# Fitting a minibinder to a cupin domain

The target was a cupin domain-containing protein from Pseudomonadota.

Target sequence: MTLDVLDTGRAENETEEMRAKREATIAASPPATFFKLRAQLLKQGRTTDLVSRTDNMRVHIKVYASGGENGLHNHTDEDHFHLVLEGSARFYGPRGEEIDCGKYEAIMLPAGSFYRFNATSEEPLVLLRVGCKAAPTSEHNRQNIYGDPLPTEAPGNGQVEVIPRPGEYWGAAQ

The starting binder, a helical chain of 71 residues: MKEYFVLLIRSLAERLGLSIREAFEAVSAEEFLEYVAERHFDPDDPDAKEKLKKLAKVWKQFKPEDFDEYE

The predicted pose of the binder on its target:
Amino acid sequence: MTLDVLDTGRAENETEEMRAKREATIAASPPATFFKLRAQLLKQGRTTDLVSRTDNMRVHIKVYASGGENGLHNHTDEDHFHLVLEGSARFYGPRGEEIDCGKYEAIMLPAGSFYRFNATSEEPLVLLRVGCKAAPTSEHNRQNIYGDPLPTEAPGNGQVEVIPRPGEYWGAAQ
Amino acid sequence: MKEYFVLLIRSLAERLGLSIREAFEAVSAEEFLEYVAERHFDPDDPDAKEKLKKLAKVWKQFKPEDFDEYE
């Protein structure tokens, strides 16, 4: 048997002991997780869907069809990366920042940064959002600009009912 | 909310490799809501609890045969 070290990483003269070690090492390793990005488009409302995760990282795809934004708030225990995949958004910061993000543009929101945003396009906004753990999880992981906790059970005050565009998707097939 | 509910239970059905009707019969409302909370909600979404309450109400309105038109 000819081993192709460039293809497999196996030693050219692998012994039985080496093979057993390799098999055990691989068996103990976590598998890669493959996924496709696909989002149900909306007539109204917003959605967020978990696409992939580890203990320290969460990947979501978010769709915004109609506004209804929170005020400036932070996330004290995670960095949040947002990449615009479709449509456009305007992000607002506590120092008067206004940052327009169009397709394939992104913003990094370090843990503790304050922001809000709204969709600015006629077509639904589609975002890839990646959250990375930056601090221990806290009951008060969302705060306003006075440092006061925001309730996780805020009333459905600005909440708009989710109404999908049947059969209309962004992204990968199926 | 009914349309969104159907999307969510279809998502669960696809994960389980079942039809929508089979998924509805195979899991409890509580299991469905736990799936939705983990898979389809942002833990930082201030509206998550209210949305789950609405979905729980919609769950009670469905019978298994109601899903045949969505398959």
């Amino acid at each position: 048997m000819t081993l192709d070290v460039l293809d497999t990483g196996r030693a050219e003269n692998e012994t039985e002991e080496m093979r057993a070690k390799r098999e055990a090492t691989i068996a103990a390793s976590p598998p890669a997780t493959f996924f496709k990005l696909r989002a149900q488009l909306l007539k109204q409302g917003r959605t967020t869907d978990l696409v992939s995760r580890t203990d320290n990282m969460r990947v979501h795809i978010k769709v915004y069809a109609s506004g209804g934004e929170n005020g400036l708030h932070n996330h004290t225990d995670e960095d949040h990366f947002h990449l615009v995949l479709e449509g456009s958004a305007r992000f607002y910061g506590p120092r008067g920042e206004e940052i327009d993000c169009g397709k394939y543009e992104a913003i990094m929101l370090p843990a503790g940064s304050f922001y809000r945003f709204n969709a600015t396009s006629e077509e639904p906004l589609v975002l890839l959002r990646v959250g990375c753990k930056a601090a221990p999880t806290s009951e008060h992981n969302r705060q306003n600009i006075y440092g006061d906790p925001l309730p996780t059970e805020a009333p459905g005050n600005g909440q708009v009912e989710v109404i999908p565009r049947p059969g209309e998707y962004w992204g990968a097939a199926q | 909310m009914k349309e969104y509910f159907v999307l969510l239970i279809r998502s669960l059905a696809e994960r389980l490799g079942l039809s929508i009707r089979e998924a509805f019969e195979a899991v409890s409302a509580e299991e469905f809501l736990e799936y939705v909370a983990e898979r389809h909600f942002d833990p930082d979404d201030p509206d998550a609890k209210e949305k789950l309450k609405k979905l729980a109400k919609v769950w009670k309105q469905f019978k298994p045969e109601d899903f045949d038109e969505y398959e």

The site centred on a target strand running through T47, T48, D49 and L50, with nearby R129 and loops carrying R142 and P164. The binder met it with its first and third helices and the loop leading into its fourth. Every structure and binding outcome here was computed, not measured. A script chose the changes, all in the binder, and applied each set to the best design so far.

1. D45->A + E50->R. Binder D45 formed a salt bridge with target R46, while E50 grazed target Q159. With these changes, predicted binding appeared diminished. The mutant could not be placed reliably. Removing two acids and adding a base near a target arginine may have spoiled the charge match.

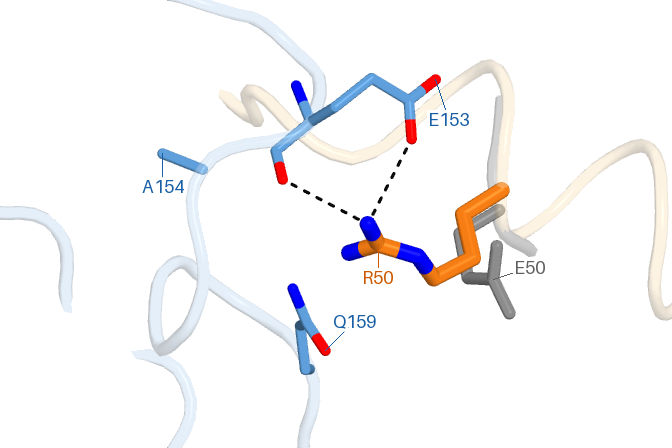
E50->R near target E153, A154 and Q159, with the old side chain gray, the new one orange and the target's residues blue. Dashes in these pictures mark polar contacts in a single prediction; the discussion ignores those that don't recur across predictions.

2. D42->E + P46->G. Binder D42 lay against target T48 and paired with target R129, and P46 rested on target A154. The predicted hold on the target became far tighter, making this the best design so far. E42 bridged to both K62 and R129 of the target, while G46 only brushed the surface. Binder D44 also gained a salt bridge with target R142. Glutamate's extra reach and glycine's flexibility may both have helped the loop settle.

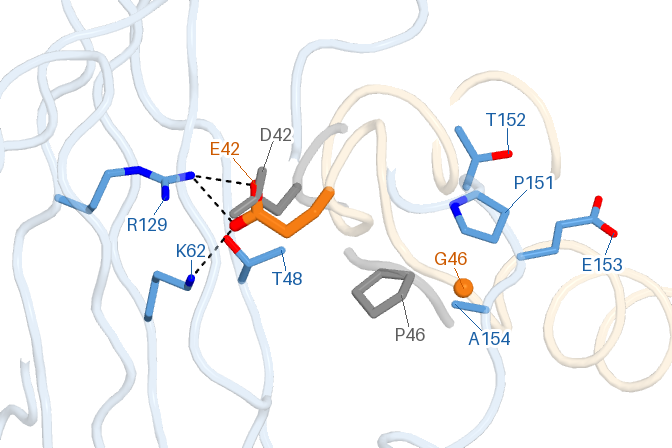
D42->E and P46->G with target T48, K62, R129 and A154.

3. R39->H + G46->P. Binder R39 paired with target D49, besides packing against target L50 and hydrogen bonding to it backbone to backbone. G46 had little contact. Predicted binding was worse than that of the best design so far. H39 kept the L50 contacts but lost the salt bridge, and P46 leaned on target P151 and T152. Binder D44 lost target R142, perhaps because proline stiffened the loop.

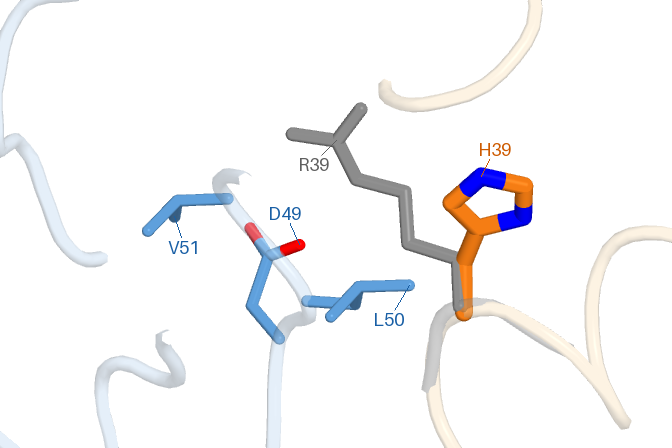
R39->H beside target D49, L50 and V51.

4. Y4->L + E42->R. Binder Y4 rested on target V162, and E42 bridged target K62 and R129. In this mutant, modelled binding appeared greatly diminished, and no dependable pose emerged. Placing arginine between two positive side chains was a likely cause, though the smaller residue at position 4 may have contributed.

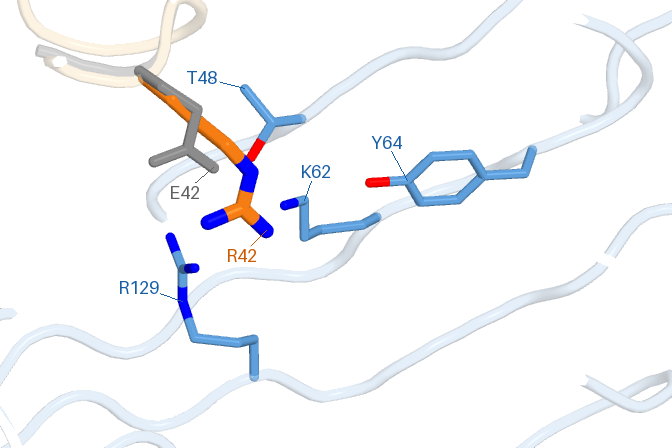
E42->R, laid onto the earlier design's pose, with target T48, K62, Y64 and R129.

5. L7->M + S11->R. Binder L7 touched target Q40, while S11 had no steady partner. The computed hold was tighter, and both changes were carried forward. M7 reached target T47 as well as Q40. Binder R11 and R15 both paired with target D49, replacing R39 in that role, and R15 also hydrogen bonded to the backbone of target L50. The first helix seemed better anchored, through both packing and charge.

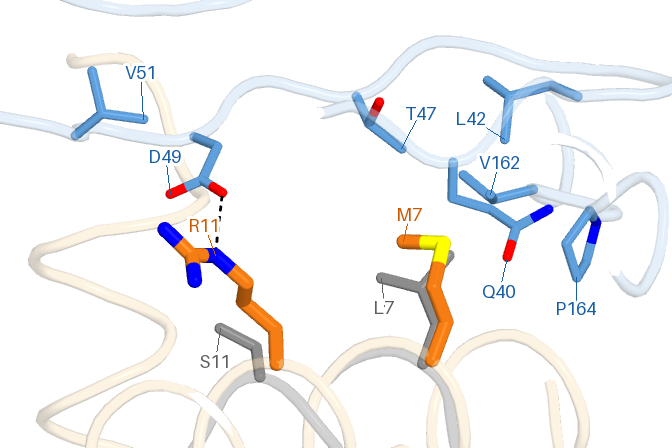
L7->M and S11->R with target Q40, T47 and D49.

6. E3->D + R11->P + R39->K + D47->N. On the target, these binder residues respectively touched P164, paired with D49, held L50 and grazed Q159. Predicted binding fell far below that of the best design so far. D3 and K39 kept their partners and N47 bonded to target T152, but binder positions 11 and 15 both lost target D49. Proline, lacking a charge and a backbone NH, may have distorted the first helix.

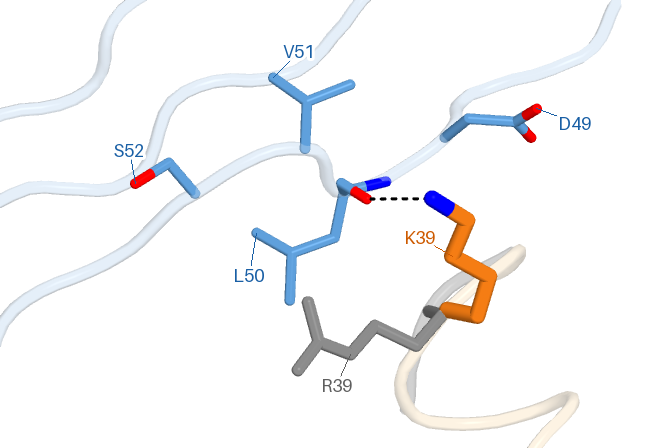
R39->K beside target D49, L50, V51 and S52.

7. Y4->M + M7->W + H40->F + E42->R. Binder Y4 touched target V162, and M7 target Q40 and T47. H40 bonded to the backbone of target T48, and E42 bridged target K62 and R129. With all four changes, predicted binding appeared sharply diminished. The model found no convincing placement. Charge reversal at position 42 was again a suspect, but so were tryptophan's bulk and the loss of histidine's polar ring.

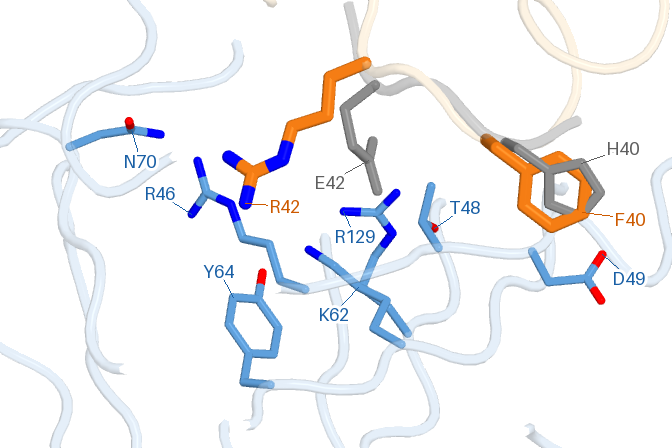
H40->F and E42->R, laid onto the earlier design's pose, with target T48, D49, K62 and R129.

8. E38->D + R39->F. Binder E38 brushed target L50 and R53, while R39 held L50. The modelled hold was looser. D38 gained a salt bridge with target R53, and F39 kept the backbone pairing and packing but lost a second hydrogen bond to L50. Binder R15 also let go of the target. The new bridge apparently did not make up for the losses.

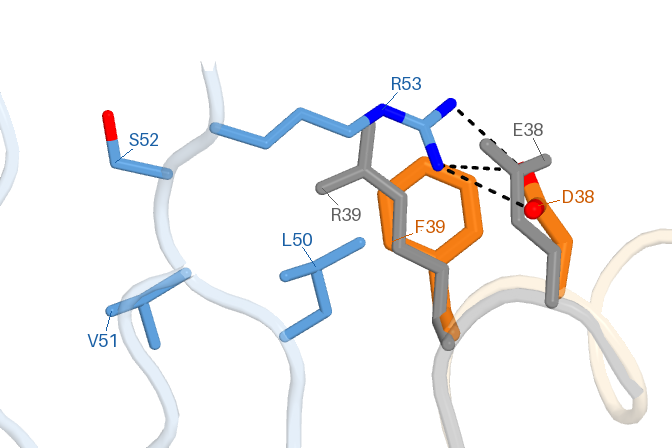
E38->D and R39->F with target L50, V51, S52 and R53.

9. R10->N + R39->Y. Binder R10 grazed target Y169, and R39 held target L50. Binding was predicted to be worse than for the best design so far. N10 still grazed Y169, and Y39 kept the backbone pairing and packing, though not the second hydrogen bond. Farther away, binder D44 lost its bridge to target R142, which may have mattered.

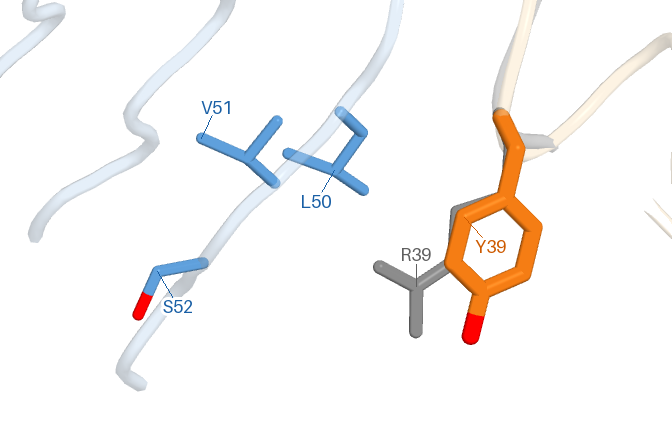
R39->Y beside target L50, V51 and S52.

10. E14->D + F41->W. Binder E14 and F41 made only glancing contact, with target Q174 and T48 respectively. With this pair, computed binding appeared much diminished, and the pose was uncertain. Such light contacts did not explain the drop. Tryptophan may have crowded the loop, or aspartate destabilized the helix.

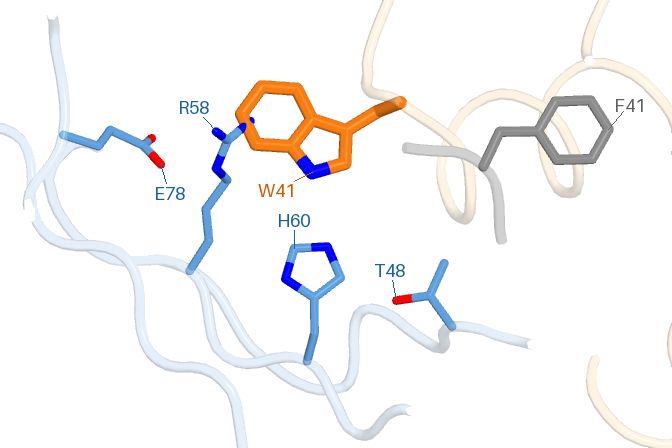
F41->W, laid onto the earlier design's pose, with target T48, R58, H60 and E78.

11. R10->V + F41->H. Binder R10 skimmed target Y169, and F41 target T48. The predicted hold was far looser. Neither new residue had a steady partner. Binder R15 lost the target strand, and E42 its hydrogen bond to target T48. The original residues may have helped position these neighbours.

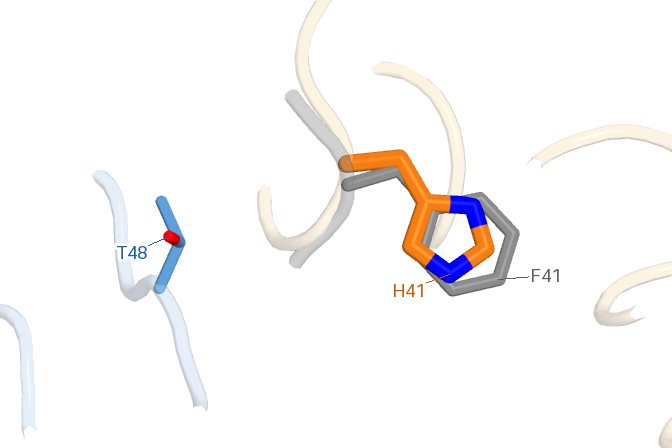
F41->H near target T48.

12. Y4->I + R15->I. Binder Y4 rested on target V162, while R15 bonded to target D49 and L50. Modelled binding was worse than that of the best design so far. I4 still touched V162, but I15 made no lasting contact, and binder R39 picked up D49. Either the lost arginine or the branched isoleucines, less suited to a helix, could have been responsible.

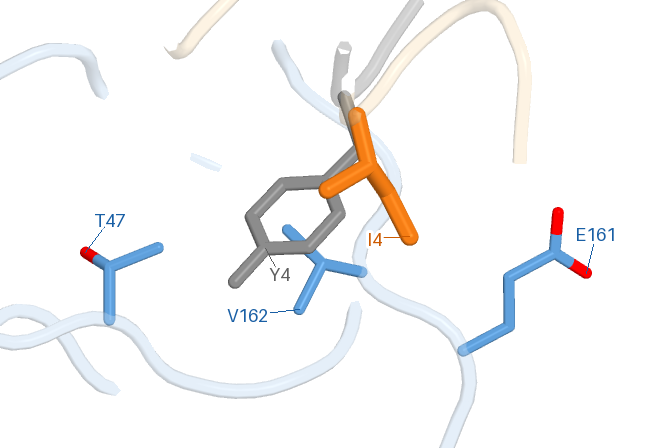
Y4->I with target T47, E161 and V162.

13. R15->N + D47->S. Binder R15 held target D49 and L50, and D47 brushed target Q159. With these changes, predicted binding appeared essentially unaffected, so neither was kept. N15 left the interface and S47 barely met it. Binder R39 again paired with target D49, and G46 gained a backbone bond to target T152. These may have compensated, suggesting that R15 was replaceable.

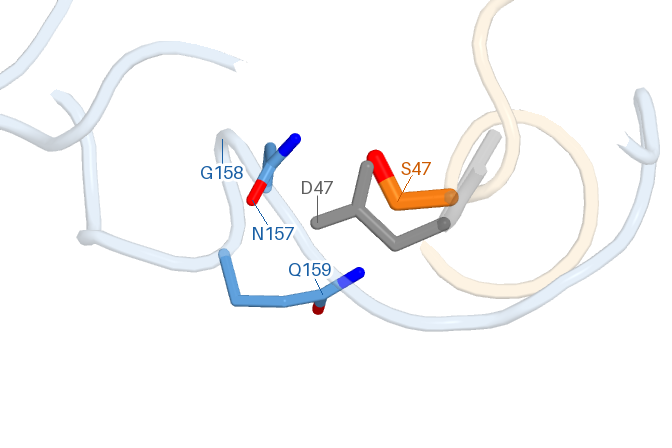
D47->S near target N157, G158 and Q159.

14. R39->V + K60->R. Binder R39 held target L50, while K60 had no steady contact. The computed hold was neither clearly tighter nor looser, and the best design so far stayed. V39 packed against target D49 and L50 and kept the backbone pairing, while R60 found no partner. Position 39 apparently did not need a charge here.

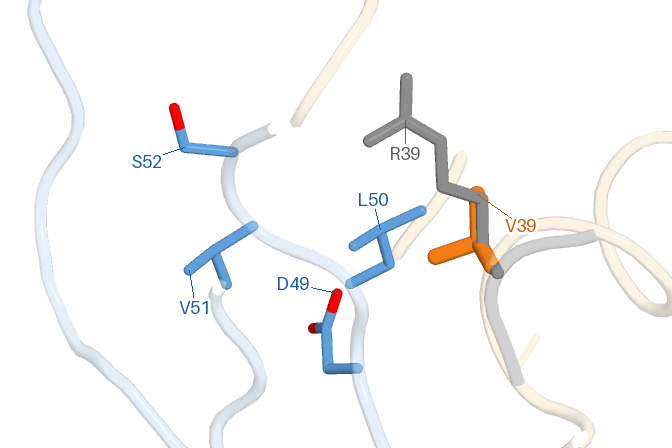
R39->V beside target D49, L50, V51 and S52.

15. E3->P + E31->Q + R39->Y + K60->R. Binder E3 touched target P164 and R39 held target L50, while E31 and K60 had no regular partners. Predicted binding was better than that of the best design so far, and all four changes were kept. P3 and Y39 retained their partners, Q31 and R60 had none, and binder R11 added packing against target D49. Proline can suit the start of a helix, but the contacts did little to explain the gain. R39->Y had also appeared in the less favorable mutant 9, so its own effect remained unclear.

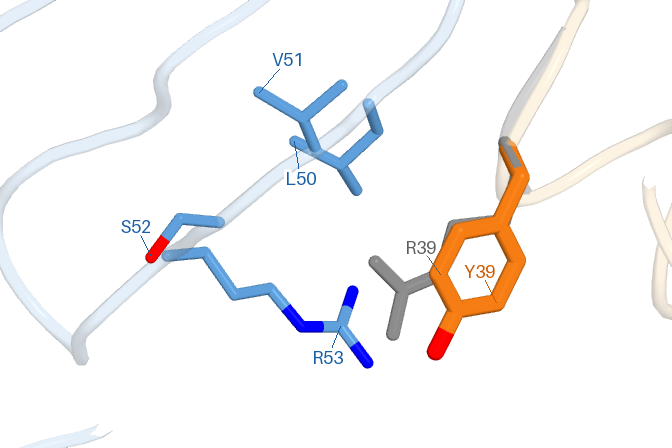
R39->Y with target L50, V51, S52 and R53.

16. E14->T + D44->Y. Binder E14 grazed target Q174, and D44 paired with target R142. In this mutant, predicted binding appeared strongly diminished. T14 made no steady contact, and Y44 lay against target H75 and R142 without the salt bridge. Binder R15 also lost the strand. Aromatic packing may have been a poor substitute for a charge pair, though the change at position 14 could share the blame.

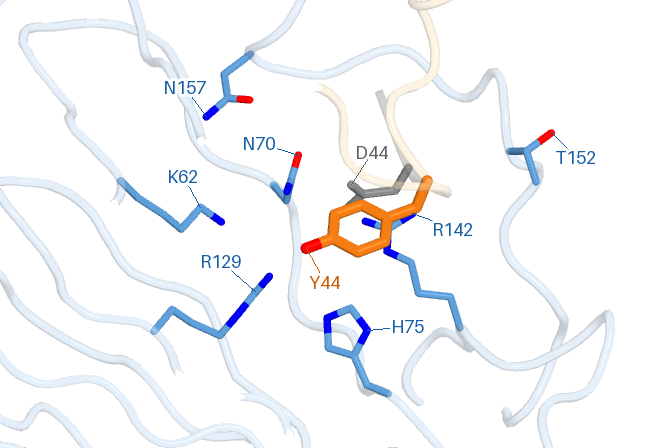
D44->Y with target H75, R129 and R142.

Mutant 15 was the best overall, with a confidently modelled interface and far better predicted binding than the start. It combined the changes from mutants 2, 5 and 15.

Final sequence: MKPYFVMLIRRLAERLGLSIREAFEAVSAEQFLEYVAEYHFEPDDGDAKEKLKKLAKVWRQFKPEDFDEYE

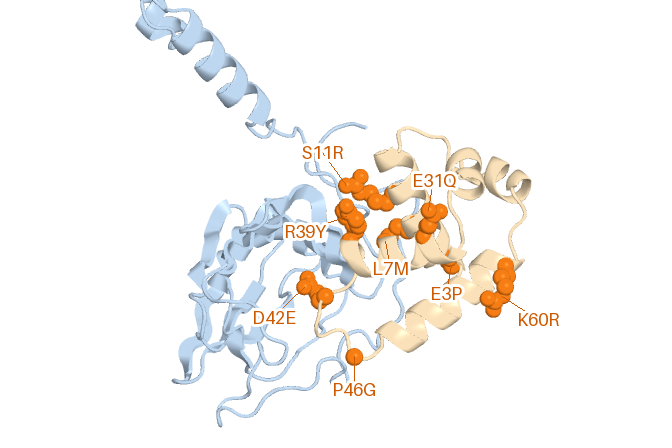
The final complex, with the target pale blue, the binder pale orange and the side chains that differ from the start as orange spheres.

The predictions favor a binder that matches this target's charges: glutamate at binder position 42 for target K62 and R129, aspartate at 44 for target R142, and arginine at 11 for target D49, supported by another at 15 or 39. Binder position 39 paired with the backbone of target L50 through many substitutions, so its placement seems more important than its side chain. Glycine at 46 accompanied the favored loop arrangement. Along the binder's first helix, P3, Y4 and M7 supplied packing against target P164, V162, and Q40 with T47, respectively.

The predictions argue against a positive charge at binder position 42, proline at 11 and removal of the acid at 44. They also suggest caution with binder Y4, R10, E14 and F41, since every mutant altering them fared worse. All changes were tested in groups, so these single-position preferences remain inferences.